# Shaping a nanobody against ferrous iron transport protein A

This site on ferrous iron transport protein A, from Flavobacteriales, poses a mixed chemical problem. Nonpolar side chains on its strands and helices lie beside charged ones, and a strand offers backbone groups for hydrogen bonding. A binder has to cover the greasy surface without stranding the polar groups.

Target sequence: MTTLLDLEIEKKAIILEVLPSPLSAKMAEMGIIEGEELSLTFKAPFGDPIAIEMNGSLLSLRKNEASLVKIQLI

Starting nanobody: EVQLVESGGGLVQPGGSLRLSCAASGRTLYILIMAWFRQAPGQEREFVAGIDWERDTELYADSVRGRFTNSRDNSKNTLYLQMNSLRAEDTAVYYCAALVPIDPDDDDYHIAVAYWGQGTLVTVSS

The predicted pose of the binder on its target:
């Protein structure tokens, strides 16, 4: 299963699914939802935090939240 | 809210140096990560360098590693980018970004969003 944790720097992906969690509603409010395109901007050592660019916005996620975002490389 | 103002851009010859500054104001105690991005005409904005204030770790894009260095002042209100050995391809508008938690009551700061400065132009030309 490919998640946001597997995305390489400067690669783009489309979100296939966001797995349920206590943060699902907040992630959706920030635009982290199925069908949206994103790219990885930087990833800190040890995989956390992860910064993504989508719809003109820059967001960062902790490793646990990033692991909930299933992606397809494009 | 957080406001960011970049300065220190200018015209410099290849091989030269510049130091950029990013002054933060507002609710700066909540800033988790500060980063520099750049955008050349007709190009997408790209990551240059960043610092995670909580973990005290630094990141650099491969294209600038060994040439650019982040630093910050003792007050933690100003981020600097020391740019050495400048090349023509470093010509761009440089932007400062600050990642701030969307929920300040979330002790783990799971999700953060960026505030941006207006940018400062760096031109590397002979």
């Amino acid at each position: 299963m490919t998640t946001l944790l597997d995305l390489e720097i400067e690669k783009k992906a489309i979100i296939l699914e966001v797995l349920p969690s206590p943060l699902s509603a907040k992630m959706a409010e920030m635009g982290i939802i199925e069908g949206e395109e994103l790219s990885l901007t930087f990833k800190a050592p040890f995989g956390d935090p992860i910064a993504i660019e989508m719809n003109g916005s820059l967001l960062s996620l902790r490793k646990n939240e990033a692991s909930l975002v299933k992606i397809q490389l494009i | 809210e957080v406001q960011l103002v970049e300065s220190g851009g200018g015209l410099v010859q290849p091989g030269g140096s510049l130091r950029l500054s990013c002054a933060a104001s507002g609710r700066t105690l909540y800033i988790l990560i500060m980063a520099w991005f750049r955008q050349a005409p007709g190009q997408e904005r790209e990551f240059v360098a960043g610092i995670d204030w909580e973990r005290d770790t630094e990141l650099y894009a491969d294209s600038v590693r060994g040439r650019f260095t982040n630093s910050r002042d003792n007050s933690k209100n100003t981020l600097y980018l020391q740019m050495n050995s400048l090349r023509a391809e470093d010509t761009a508008v440089y932007y400062c970004a600050a990642l701030v938690p969307i929920d300040p009551d979330d002790d783990d700061y799971h999700i953060a969003v960026a505030y941006w400065g207006q940018g400062t132009l760096v031109t590397v030309s002979s």

All structures and outcomes here come from computational prediction, not measurement. Residues are numbered sequentially along each chain, not by an antibody scheme. Each step substitutes nanobody residues in the best design so far and is compared with it.

## The binding loops and the helical patch

Q: What do Leu59Phe in CDR2 and Ile111Arg in CDR3 do?

A: Computed binding goes down. Ile111 lies against target Lys26, Met27 and Leu61, whereas arginine meets only Met30, and Phe59 loses leucine's contact with target Lys43. A charge may suit the largely nonpolar patch poorly, though either substitution could be responsible.

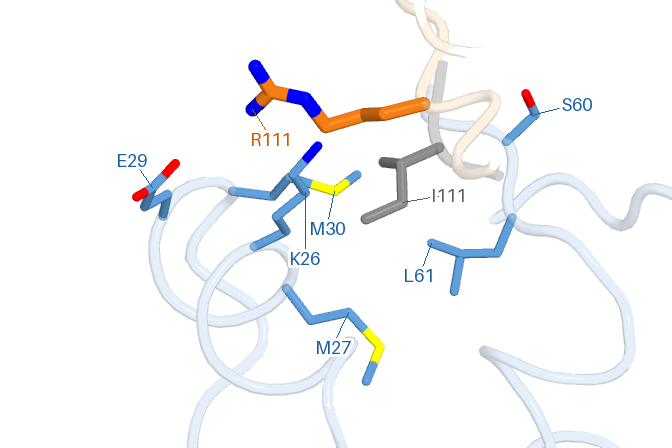
Ile111Arg near target Lys26, Met27, Met30 and Leu61, with the old side chain gray, the new one orange and target residues blue. Dashes in these pictures mark polar contacts in a single prediction; only those that persist from model to model count as bonds in the text.

Q: What about Tyr109Gly with Ile111Gly?

A: The predicted effect is strongly negative, with no reliable binding pose. Tyr109 had a backbone hydrogen bond to target Arg62. Two glycines probably loosen the loop while stripping away Ile111's packing.

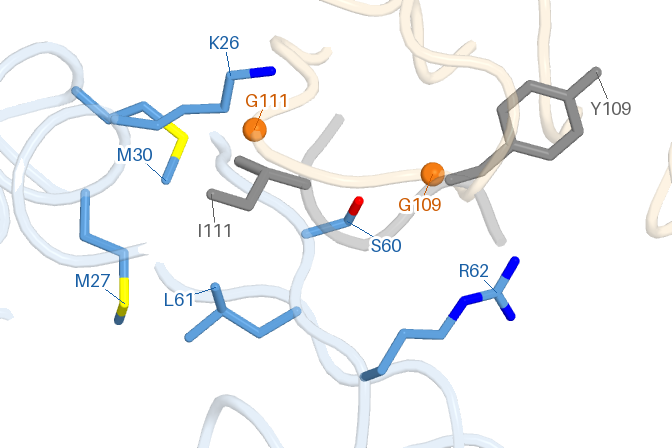
Ile111Gly and Tyr109Gly near target Lys26, Met27 and Arg62.

Q: How does Ile33Lys in CDR1 fare with Val113Trp in CDR3?

A: The pair is expected to reduce affinity sharply, and no convincing complex forms. Ile33 rests on target Phe42 and Pro49, and Val113 on target Met30 and Leu59. Charge at the first nonpolar site or bulk at the second could be the cause.

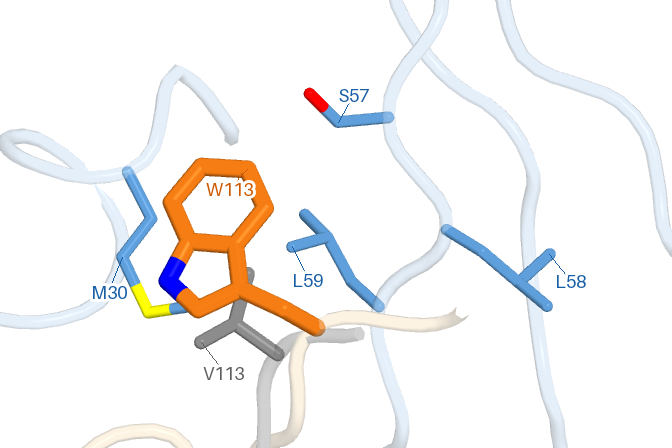
Val113Trp near target Met30 and Leu59.

Q: What follows from Arg55Lys, Ala97Phe and His110Tyr?

A: They are computed to be highly unfavorable, leaving the pose uncertain. Arg55 forms a salt bridge with target Asp48, His110 hydrogen-bonds to target Glu65, and Ala97 has no steady contact. The replacements may disturb those polar pairings or crowd the nanobody itself.

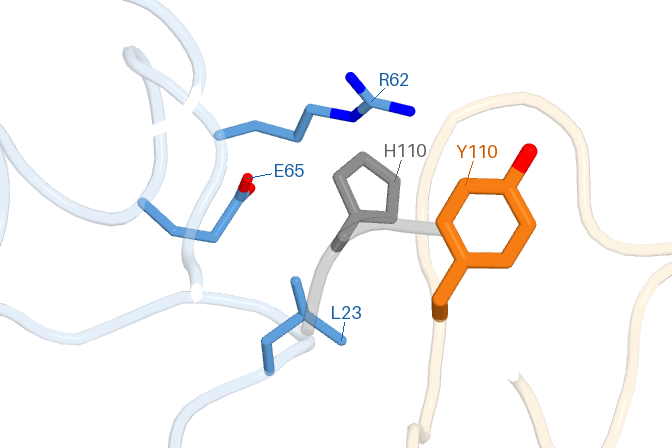
His110Tyr, laid onto the earlier design's pose, near target Leu23, Arg62 and Glu65.

## CDR3 along the target strand

Q: What happens with Ile102Val and Ala114Val?

A: Computed binding falls steeply, and the placement becomes unreliable. Ile102 touches target Lys26 and Met30. Ala114 both packs against target Leu58 and pairs with its backbone, so a branched side chain might not fit there.

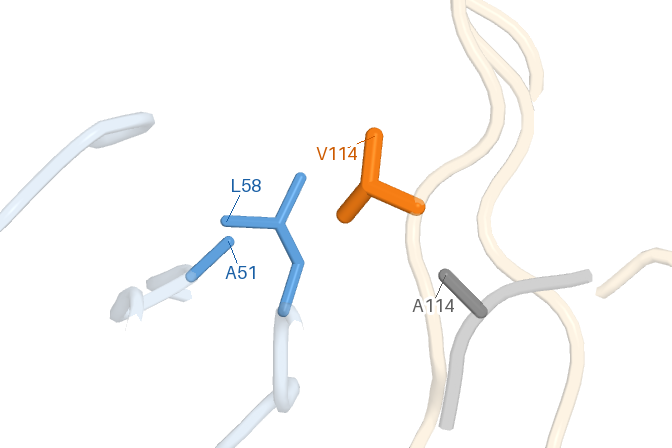
Ala114Val near target Ala51 and Leu58.

Q: And Leu59Asp with Ala114Pro?

A: The predicted effect is very negative, with no dependable pose. Nanobody Leu59 covers target Phe42 through Pro45, a mostly nonpolar stretch unlikely to welcome aspartate. Proline lacks the amide hydrogen that position 114 may need for pairing with target Leu58.

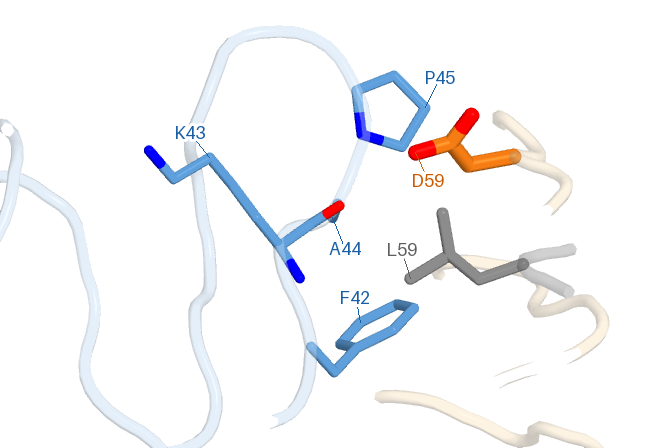
Leu59Asp near target Phe42, Lys43, Ala44 and Pro45.

Q: How does Asp52Ser in CDR2 combine with Ala114Val?

A: This step is expected to reduce affinity greatly and yields no trustworthy complex. Asp52 only grazes target Pro49. Suspicion falls on the recurring valine beside target Leu58, although it is never tested alone.

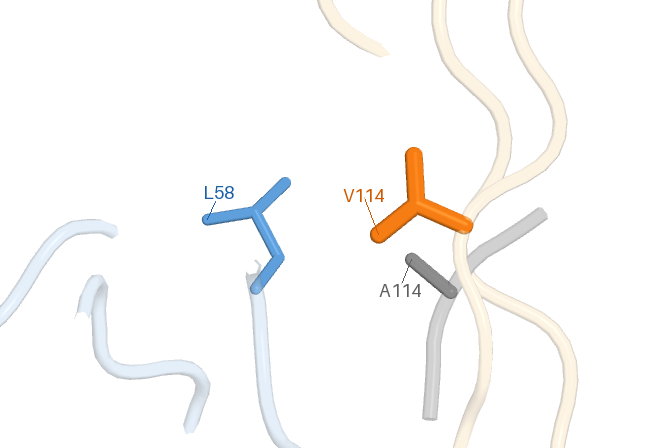
Ala114Val beside target Leu58.

Q: What comes of Ala112Arg and Val113Ser?

A: Computed binding drops a long way, and the pose is unresolved. Ala112 pairs backbone to backbone with target Ser60. Arginine may crowd that pairing, while serine gives up valine's nonpolar cover of target Met30 and Leu59.

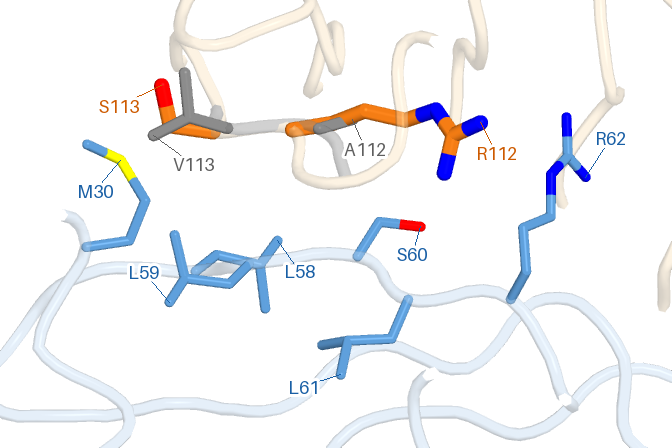
Ala112Arg and Val113Ser near target Met30, Leu59 and Ser60.

Q: What do Leu29Ser, Ile102Val and Ala112Gly do together?

A: The predicted effect is positive, and this becomes the best design so far. Gly112 keeps the pairing with target Ser60 and adds another hydrogen bond to it, perhaps by approaching more closely. Val102 retains only target Met30, and position 29 in CDR1 makes no steady contact either way. Nearby, the backbone of His110 trades target Arg62 for Glu65. Credit cannot be divided, but Val102 is evidently tolerable here.

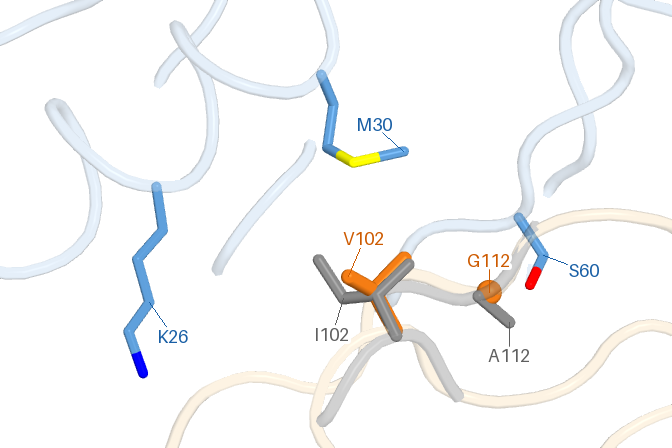
Ala112Gly and Ile102Val near target Lys26, Met30 and Ser60.

Q: How do Arg55His and Ala114Leu fare?

A: They are computed to be strongly unfavorable, with no credible pose. Histidine is shorter and mostly neutral, so it probably cannot preserve Arg55's salt bridge to target Asp48. Leucine adds bulk where alanine already meets target Leu58.

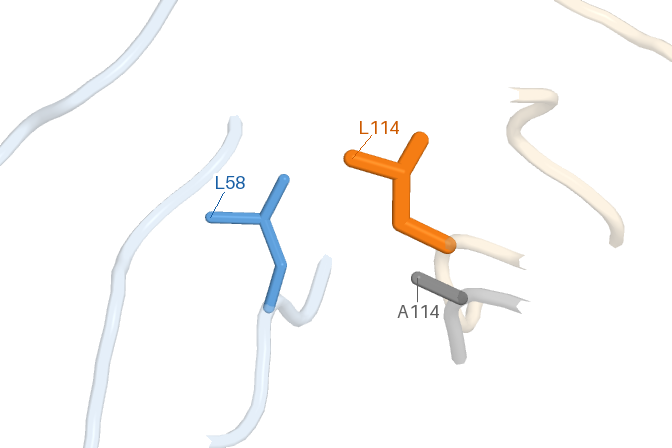
Ala114Leu beside target Leu58.

Q: What about Thr57Asn in CDR2 with Gly112Ser?

A: The predicted effect is about neutral, so neither is kept. Asn57 settles against target Phe46, which threonine only brushes. Ser112 holds the backbone pairing with target Ser60 but loses the extra bond. These changes may cancel, or both may be minor.

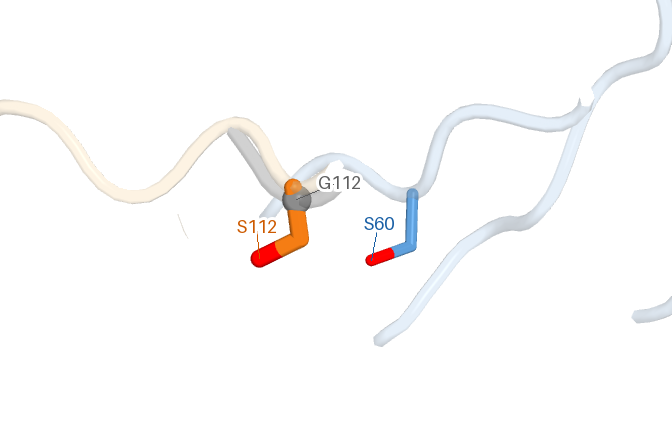
Gly112Ser beside target Ser60.

## The nonpolar face and its borders

Q: What results from Leu99Phe and Val113Ile in CDR3?

A: Computed binding goes up, and both are carried forward. Phe99 keeps leucine's contacts with target Leu58, Leu59 and Ser60 and also reaches Phe42 and Ala51. Ile113 lies on target Leu59, as valine does. The ring's wider coverage is the likelier explanation, though it is not isolated.

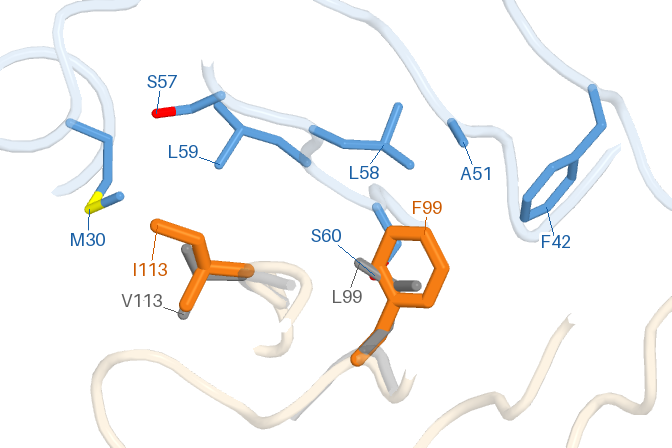
Leu99Phe and Val113Ile near target Phe42, Ala51, Leu58, Leu59 and Ser60.

Q: What happens with Ile111Val, Gly112Leu and Ile113Thr?

A: The trio is expected to reduce affinity severely, leaving no settled pose. Ile111 now touches target Met27 and Glu65, and Ile113 target Leu59. Shrinking both may weaken packing, while leucine could obstruct the approach to target Ser60.

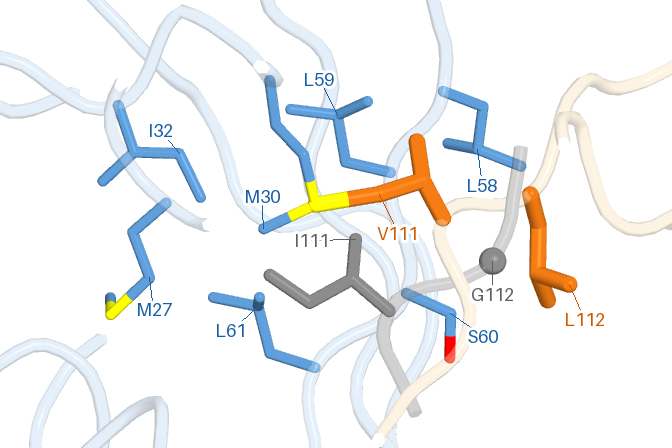
Ile111Val and Gly112Leu near target Met27, Leu59 and Ser60.

Q: How do Ile33Thr, Glu54Ile and Leu59Asn fare?

A: The predicted effect is large and negative. Thr33 and Asn59 both lose target Phe42, and Ile54 cannot form glutamate's salt bridge with target Arg62. Nanobody Asp52 also ends up near target Asp48, a likely repulsion. Each polarity swap seems mismatched to its surroundings.

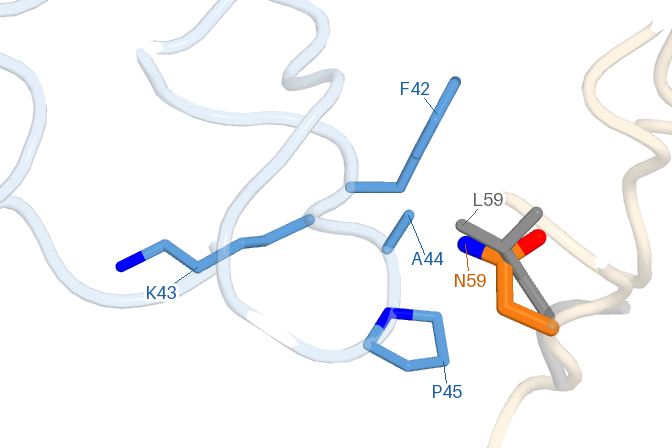
Leu59Asn near target Phe42, Ala44 and Pro45.

Q: What do Trp53Leu in CDR2 and Tyr109Val in CDR3 do?

A: They are computed to be favorable, and both are kept. Position 53 has no steady contact before or after. Val109 keeps target Lys26 but loses Leu23. Nanobody Val102 regains that lysine, while Asp106 loses its salt bridge to it. These contacts do not clearly explain the gain.

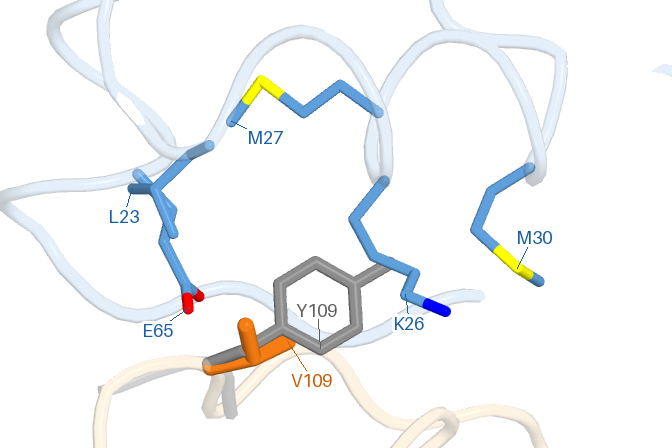
Tyr109Val near target Leu23 and Lys26.

Q: What follows from Phe99Leu and Gly112Tyr?

A: Computed binding goes far down. Leu99 gives up target Phe42, Ala51 and Leu59. Tyr112 still pairs with target Ser60 and gains a hydrogen bond to Arg62, but loses glycine's extra bond. The new polar contact apparently cannot offset the losses.

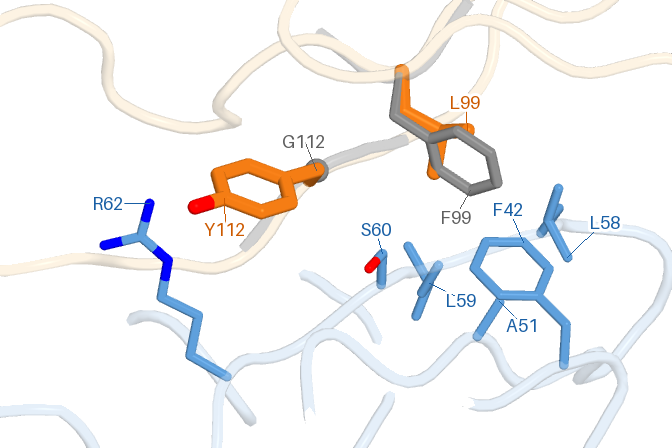
Phe99Leu and Gly112Tyr near target Phe42, Ala51, Ser60 and Arg62.

Q: What about Asp108Leu with Ile111His?

A: The pair is expected to reduce affinity markedly. Position 108 stays peripheral. Beyond isoleucine's contacts with target Glu65, His111 adds a hydrogen bond to it and touches target Lys26, Met27, Met30 and Leu61. However, Ile33 loses target Phe42 and Val102 loses target Lys26. Burying a polar ring may cost more than its contacts return.

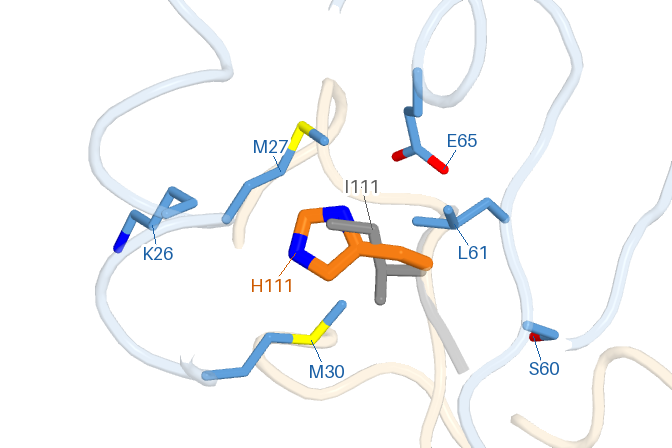
Ile111His near target Lys26, Met27, Met30, Leu61 and Glu65.

## The whole interface

The best design overall carries Leu29Ser, Trp53Leu, Leu99Phe, Ile102Val, Tyr109Val, Ala112Gly and Val113Ile. Its interface is confidently modelled, and its computed binding is far above that of the start.

Final nanobody: EVQLVESGGGLVQPGGSLRLSCAASGRTSYILIMAWFRQAPGQEREFVAGIDLERDTELYADSVRGRFTNSRDNSKNTLYLQMNSLRAEDTAVYYCAAFVPVDPDDDDVHIGIAYWGQGTLVTVSS

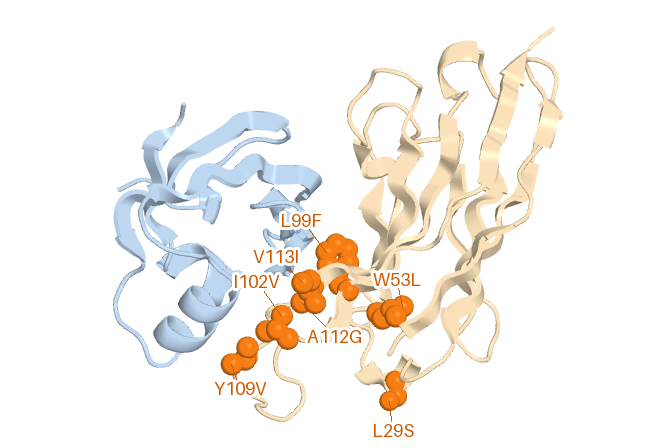
The final complex, with the target pale blue, the nanobody pale orange and side chains that differ from the start as orange spheres.

Although substitutions always come in groups, the predictions favor a consistent pattern. CDR3 pairs with the target strand at Leu58 and Ser60 through small residues: alanine at 114 and glycine at 112, where alanine and serine also fit. Between them, position 113 suits isoleucine or valine.

Nonpolar side chains cover target Phe42 and Leu58: the nanobody's Phe99, Ile33 and Leu59, supported by framework Phe37, Phe47 and Trp116. On the helical side, the predictions favor valines at 102 and 109 against target Lys26, and keeping Ile111. Around the edge, nanobody Glu54, Arg55 and Asp103 form salt bridges with target Arg62, Asp48 and Lys26, respectively.

The predictions disfavor designs that put bulk at 112 or 114, make 33, 59, 111 or 113 polar, or remove the salt bridges at 54 and 55.